# Shaping a minibinder for a Hymenobacter SMI1/KNR4 family protein

The starting design is a 64-residue minibinder that lays its second helix against an SMI1/KNR4 family protein from Hymenobacter.

Target sequence: MTAELDALLFALPLMPRPESSPFNAEGFVHQNGQAPPEYLQAMARYQGGAGQVGTAYLDLWEPADVLEANAAYQVEEFAPGFTIFGSDGGGMAYAFERTSGLIYAFPFIGMTMAEPATFRSHSFEGFLMGLATQGDQ

Starting design: SLHKIFTEKELDFIDKLLDIILETLIKALYKYDPDVTEKDIRILKHAFKIIKYQIKKAKEYLRR

Along that helix, binder Arg42 forms a salt bridge with target Glu77. Binder His46 hydrogen-bonds to the backbone of target Tyr73 and rests against Gln74, Phe78 and Met111, while binder Lys49 hydrogen-bonds to target Gln74. Binder Ala47 meets target Ile109, binder Ile50 sits against target Tyr73, Phe108 and Ile109, and binder Tyr53 covers target Ala72 and Tyr73.

Every structure and effect on binding described here comes from computation, not experiment. Each trial makes replacements in the best binder so far, called the reference.

## Trial 1: Y53L and Q54N

A first look at Y53L with Q54N predicts little change in binding. In helix 2, Leu53 keeps the tyrosine's contact with target Tyr73 but gives up Ala72. Binder Gln54 only grazes target Tyr73, Gly90 and Phe108, and the shorter asparagine grazes Tyr73 alone. The lost contacts appear to matter little, and the starting design remains the reference.

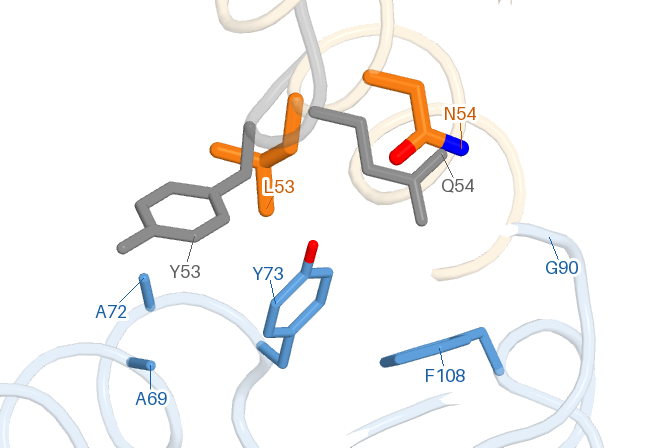
Y53L and Q54N, with old side chains in gray and new ones in orange, near target Ala72, Tyr73, Gly90 and Phe108 in blue. Only one of the repeated predictions is pictured each time, with dashes for its possible hydrogen bonds; a bond that most other predictions lack is treated as absent in the text.

## Trial 2: Y53Q

Binding is evaluated for Y53Q, which is predicted neither to help nor to hurt. Glutamine lies against target Ala72 and Tyr73 as tyrosine does, suggesting that this contact needs no aromatic ring. Binder Lys49 loses its hydrogen bond to target Gln74 without evident net cost. The reference stands.

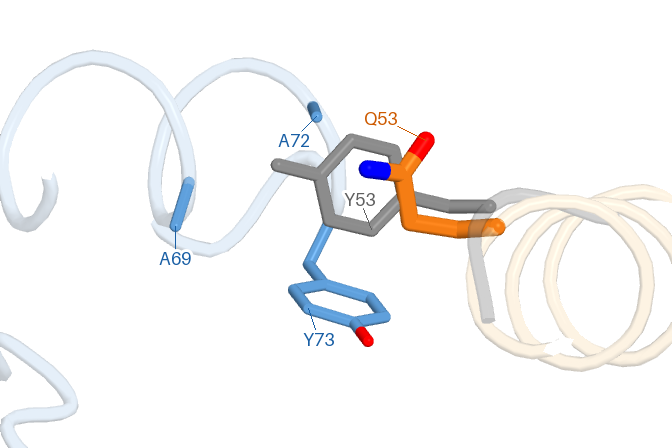
Y53Q beside target Ala69, Ala72 and Tyr73.

## Trial 3: K39R and Y53Q

Predicted binding by the variant with K39R and Y53Q trails that of the reference, so the pair is dropped. Binder Lys39, in helix 2, only brushes target Met113 beforehand. Since Y53Q alone is neutral, suspicion falls on the arginine or the combination, but the variant cannot be placed reliably enough to show why.

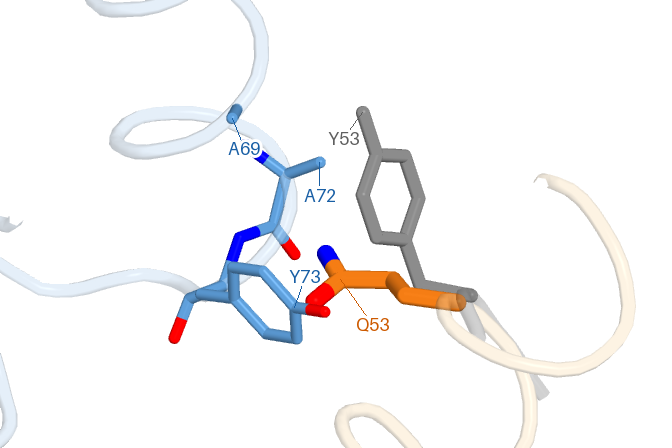
Y53Q near target Ala69, Ala72 and Tyr73, with the variant laid onto the earlier design's pose.

## Trial 4: Y53F, Q54M and K56N

Together, Y53F, Q54M and K56N are a large predicted loss for binding and are not kept. The first two remove polar groups near target Tyr73, and the third removes a charge from a helix 2 position with no lasting target contact. The variant's placement is uncertain, leaving the cause unresolved.

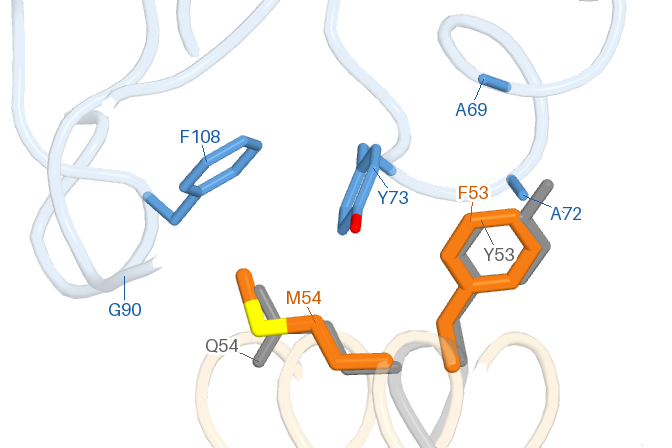
Y53F and Q54M near target Ala72, Tyr73, Gly90 and Phe108.

## Trial 5: Q54R

In the calculation, Q54R seems to help binding. Where glutamine merely skims the target, Arg54 hydrogen-bonds to target Tyr73 and the backbone of Gly90, and leans on Phe108. Its longer side chain ends in a guanidinium group rich in hydrogen-bond donors, which probably reaches acceptors that glutamine does not. This variant becomes the reference.

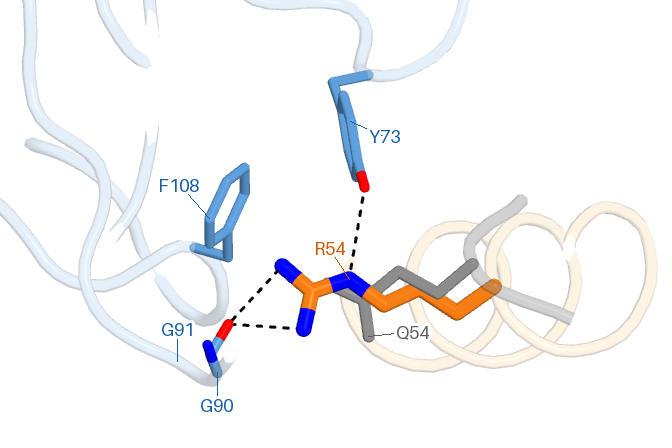
Q54R beside target Tyr73, Gly90, Gly91 and Phe108.

## Trial 6: R54F

Binding is modelled for R54F, which hurts it greatly. Phenylalanine rests against target Tyr73 and Phe108 but cannot make arginine's hydrogen bonds, and binder Ala47 loses contact with target Ile109. Despite its aromatic neighbours, this position apparently rewards polar bonding more than nonpolar contact alone. Arg54 stays.

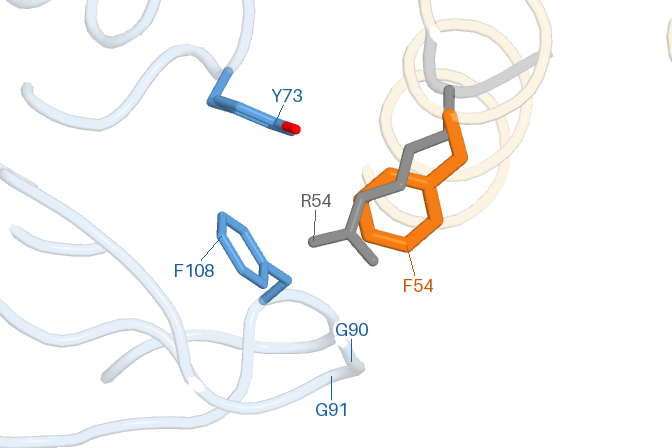
R54F beside target Tyr73, Gly90, Gly91 and Phe108.

## Trial 7: L2N, K9R and I20S

Computed binding by the variant with L2N, K9R and I20S resembles that of the reference. Binder position 2 lies in a loop, and positions 9 and 20 in helix 1. None touches the target consistently before or after replacement, which fits the neutral result. The reference is unchanged.

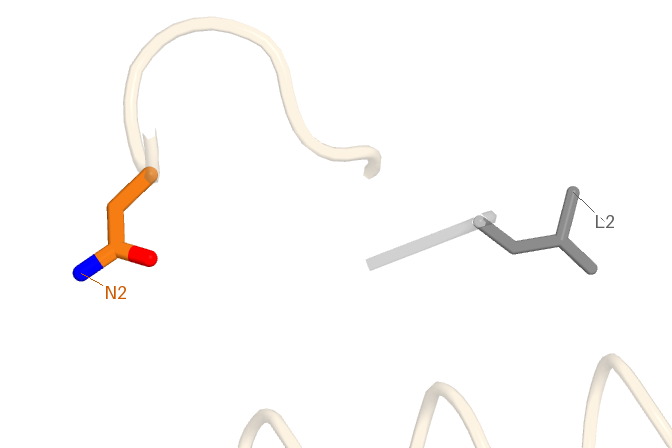
L2N, with the old binder laid onto the new pose and no target residue close enough to draw.

## Trial 8: K39Q, R42Y and I50F

The combination of K39Q, R42Y and I50F is a large loss for predicted binding and is discarded. In the reference, Lys39 lies against target Met113, Arg42 pairs with target Glu77, and Ile50 contacts target Tyr73 and Phe108. Tyrosine cannot supply the salt bridge, and phenylalanine may crowd the space that isoleucine fills. Without a dependable model of the complex, these explanations remain conjecture.

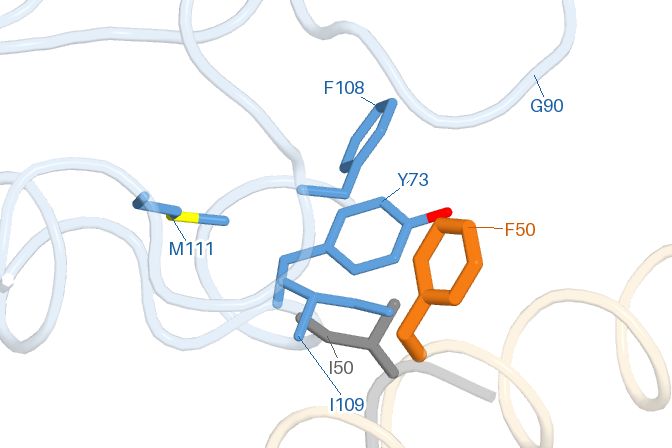
I50F among target Tyr73, Phe108, Ile109 and Met111.

## Trial 9: R54Y

As modelled, R54Y seems to hurt binding severely. No reliable bound arrangement emerges, so the new contacts are unknown. Both aromatic replacements here fare poorly, suggesting that a rigid ring, even with a hydroxyl, cannot reproduce arginine's bonds to target Tyr73 and Gly90. The reference keeps Arg54.

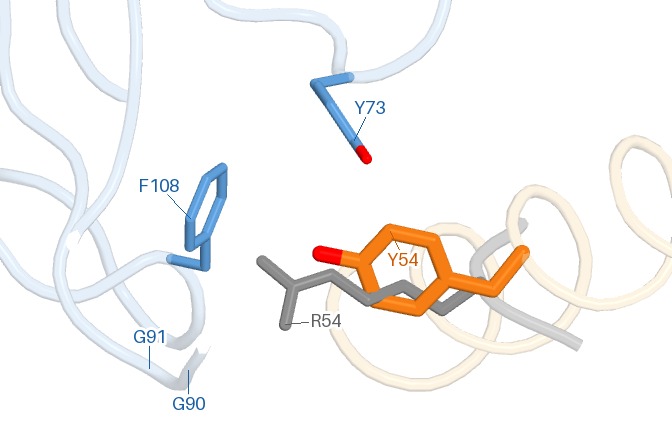
R54Y beside target Tyr73, Gly90, Gly91 and Phe108.

## Trial 10: F6Y, K9R and K49N

Binding is evaluated for F6Y, K9R and K49N, which together are predicted to help. In the current reference, Lys49 simply rests on target Gln74. Asparagine hydrogen-bonds both to that residue and to the backbone of target Ala72, and its short amide, able to donate and accept, seems suited to these polar groups.

Binder positions 6, in a loop, and 9 make no persistent target contact in either form. K49N is therefore the likeliest contributor, although it is not tested alone. All three replacements enter the reference.

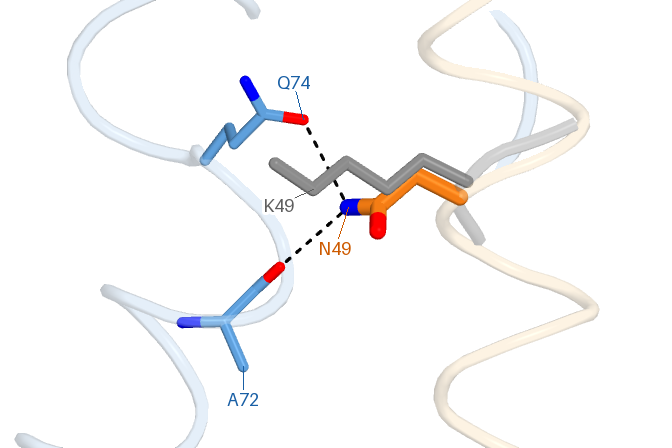
K49N beside target Ala72 and Gln74.

## Trial 11: R42L, I50S and Y53L

Predicted binding with R42L, I50S and Y53L falls far behind that of the reference, which is retained. The variant has no trustworthy placement, but leucine cannot pair with the charge of target Glu77, and serine offers little nonpolar surface to target Tyr73, Phe108 and Ile109. Y53L is tolerated in trial 1, making the other two replacements the more plausible causes.

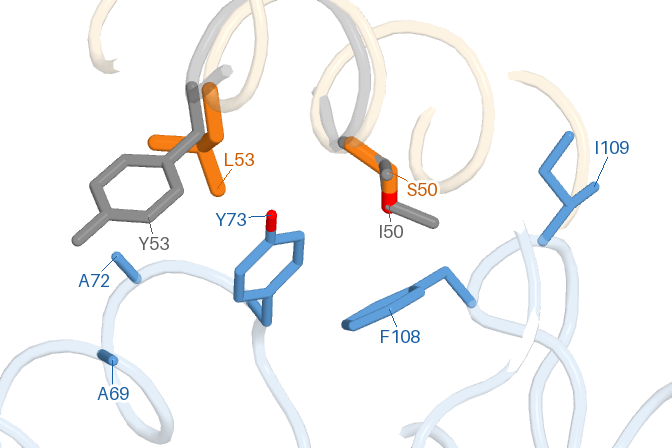
I50S and Y53L near target Ala72, Tyr73, Phe108 and Ile109.

## Trial 12: E10V and A47R

E10V with A47R is a predicted loss for binding. Binder Arg47 preserves alanine's contact with target Ile109 and adds a hydrogen bond to its backbone, but binder Lys39 and Ile43 both lose contact with target Met113. The larger side chain may shift the helix, gaining a bond at the expense of packing elsewhere. Position 10, in helix 1, has no stable target contact, though valine could act by weakening that helix. Neither replacement is kept.

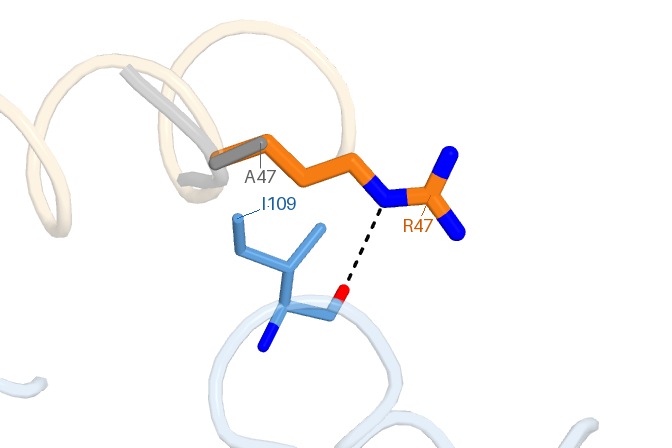
A47R beside target Ile109.

## Trial 13: H46Y, Y53Q and R54H

In the prediction, H46Y, Y53Q and R54H together seem to hurt binding badly, and the reference stands. Tyrosine may be too large for the place binder His46 occupies among target Gln74, Phe78 and Met111, while histidine at 54 may be too short to reach target Gly90. Y53Q is neutral alone in trial 2. The bound position is too uncertain to check either explanation.

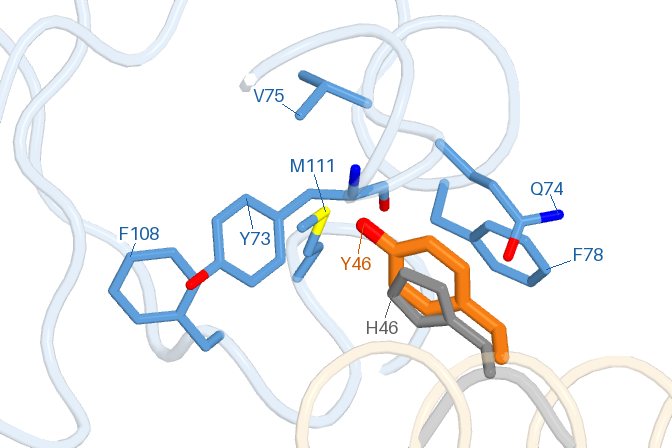
H46Y near target Tyr73, Gln74, Phe78 and Met111, with the variant laid onto the earlier design's pose.

## Trial 14: L17I and I20S

Binding is computed for L17I with I20S, which helps it, and both join the reference. Neither helix 1 position holds a target contact before or after. New contacts instead appear on helix 2, where binder Arg42 meets target Met113 and binder Ile43 meets target Gly110 and Ala114. Changes in helix 1 may adjust how helix 2 is presented. I20S also appears in the neutral trial 7, but neither replacement is isolated, so the credit belongs to the pair.

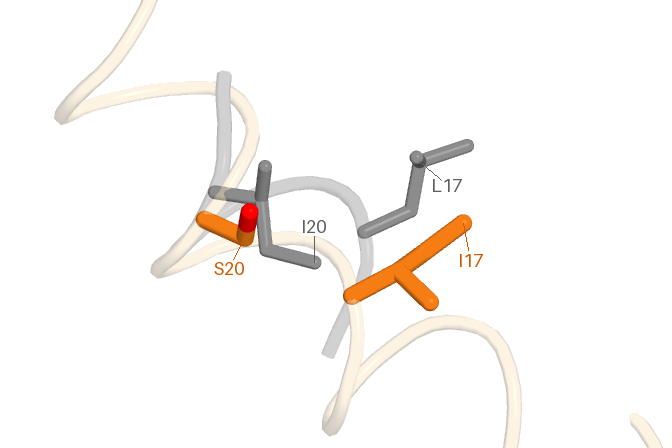
L17I and I20S, with no target residue close enough to draw.

## Trial 15: I43Y and R54Q

Modelled binding by the variant with I43Y and R54Q trails that of the reference by a wide margin. Binder Tyr43 still touches target Met113 but exchanges Gly110 and Ala114 for Phe78, and binder Lys39 and Arg42 lose their hold on Met113. Binder Gln54 touches target Tyr73 without arginine's hydrogen bonds. A new bond from binder Lys4 to target Tyr57 evidently does not compensate. Reversing trial 5 probably accounts for some of the loss, and tyrosine's bulk may add to it. Both replacements are dropped.

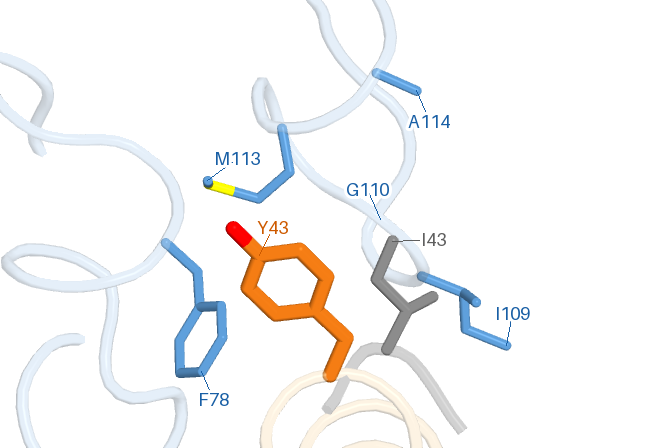
I43Y among target Phe78, Gly110, Met113 and Ala114.

## Trial 16: N49W, I50W and Y53I

The set N49W, I50W and Y53I is a large predicted loss for binding and is not adopted. Adjacent tryptophans replace the small amide bonded to target Ala72 and Gln74 and the isoleucine seated on target Tyr73, Phe108 and Ile109. Crowding is plausible, but no credible complex is available to confirm it or to exclude a role for Y53I.

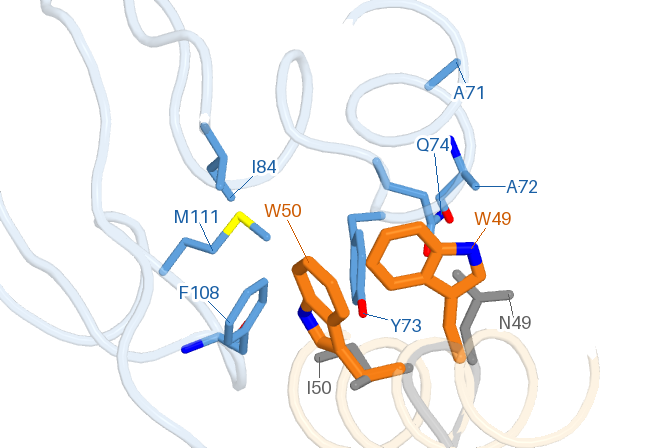
I50W and N49W near target Ala72, Tyr73, Gln74 and Phe108, with the variant laid onto the earlier design's pose.

## Trial 17: L2N

Modelled on its own, L2N seems to hurt binding, so the reference keeps Leu2. Neither side chain at this loop position engages the target consistently, and the contacts do not explain the loss. The same replacement belongs to a neutral combination in trial 7, suggesting that its effect depends on the rest of the sequence.

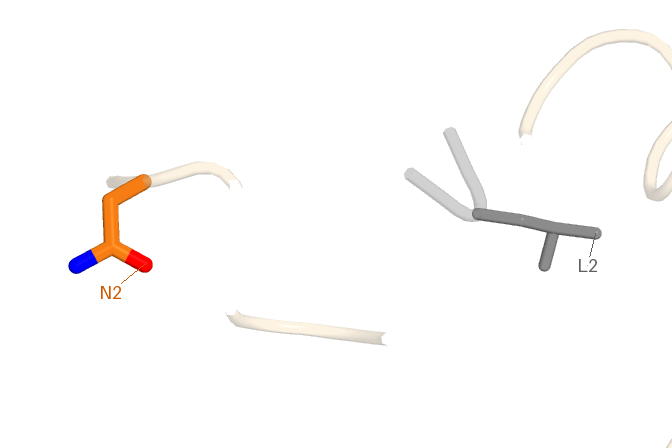
L2N, with the old binder laid onto the new pose and no target residue near enough to show.

## What the target wants from a binder

The best design is that of trial 14, carrying F6Y, K9R, L17I, I20S, K49N and Q54R. It is predicted to bind far better than the starting design, and its interface is modelled with confidence.

Final design: SLHKIYTERELDFIDKILDSILETLIKALYKYDPDVTEKDIRILKHAFNIIKYRIKKAKEYLRR

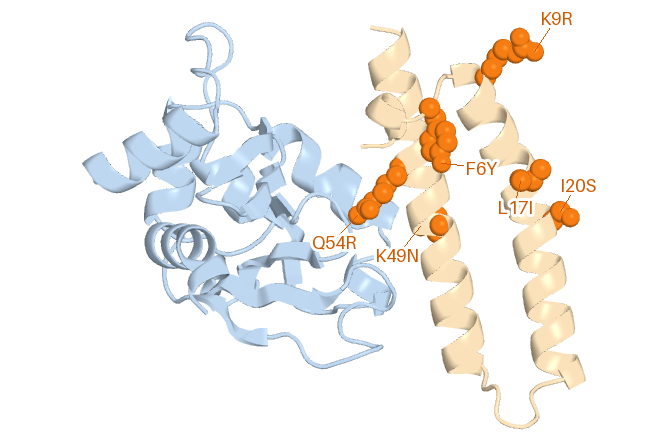
The final complex, with the target in pale blue, the binder in pale orange and side chains that differ from the start as orange spheres.

The predictions favor a helix that combines compact nonpolar contacts with well-placed polar groups. The clearest preference is for arginine at binder position 54, whose donors reach target Tyr73 and the Gly90 backbone. Asparagine appears to suit position 49, bonding to target Ala72 and Gln74, although that evidence comes from a combination.

At the centre, the favored design keeps Ile50 against target Tyr73, Phe108 and Ile109, a small Ala47 against target Ile109, and His46 bonded to the target backbone at Tyr73, Phe108 and Gly110. Binder Lys39, Arg42 and Ile43 gather around target Met113, with Arg42 also supplying a positive charge for target Glu77. These positions change only in combinations, so their individual requirements are inferred. Binder position 53 is more permissive, tolerating glutamine as well as tyrosine.

The predictions disfavor aromatic rings at position 54, and combinations that enlarge positions 43, 46, 47 or 50, make position 50 small and polar, or remove the charge at 42. Replacements away from the interface can move predicted binding in either direction and are best judged in the sequence that will carry them.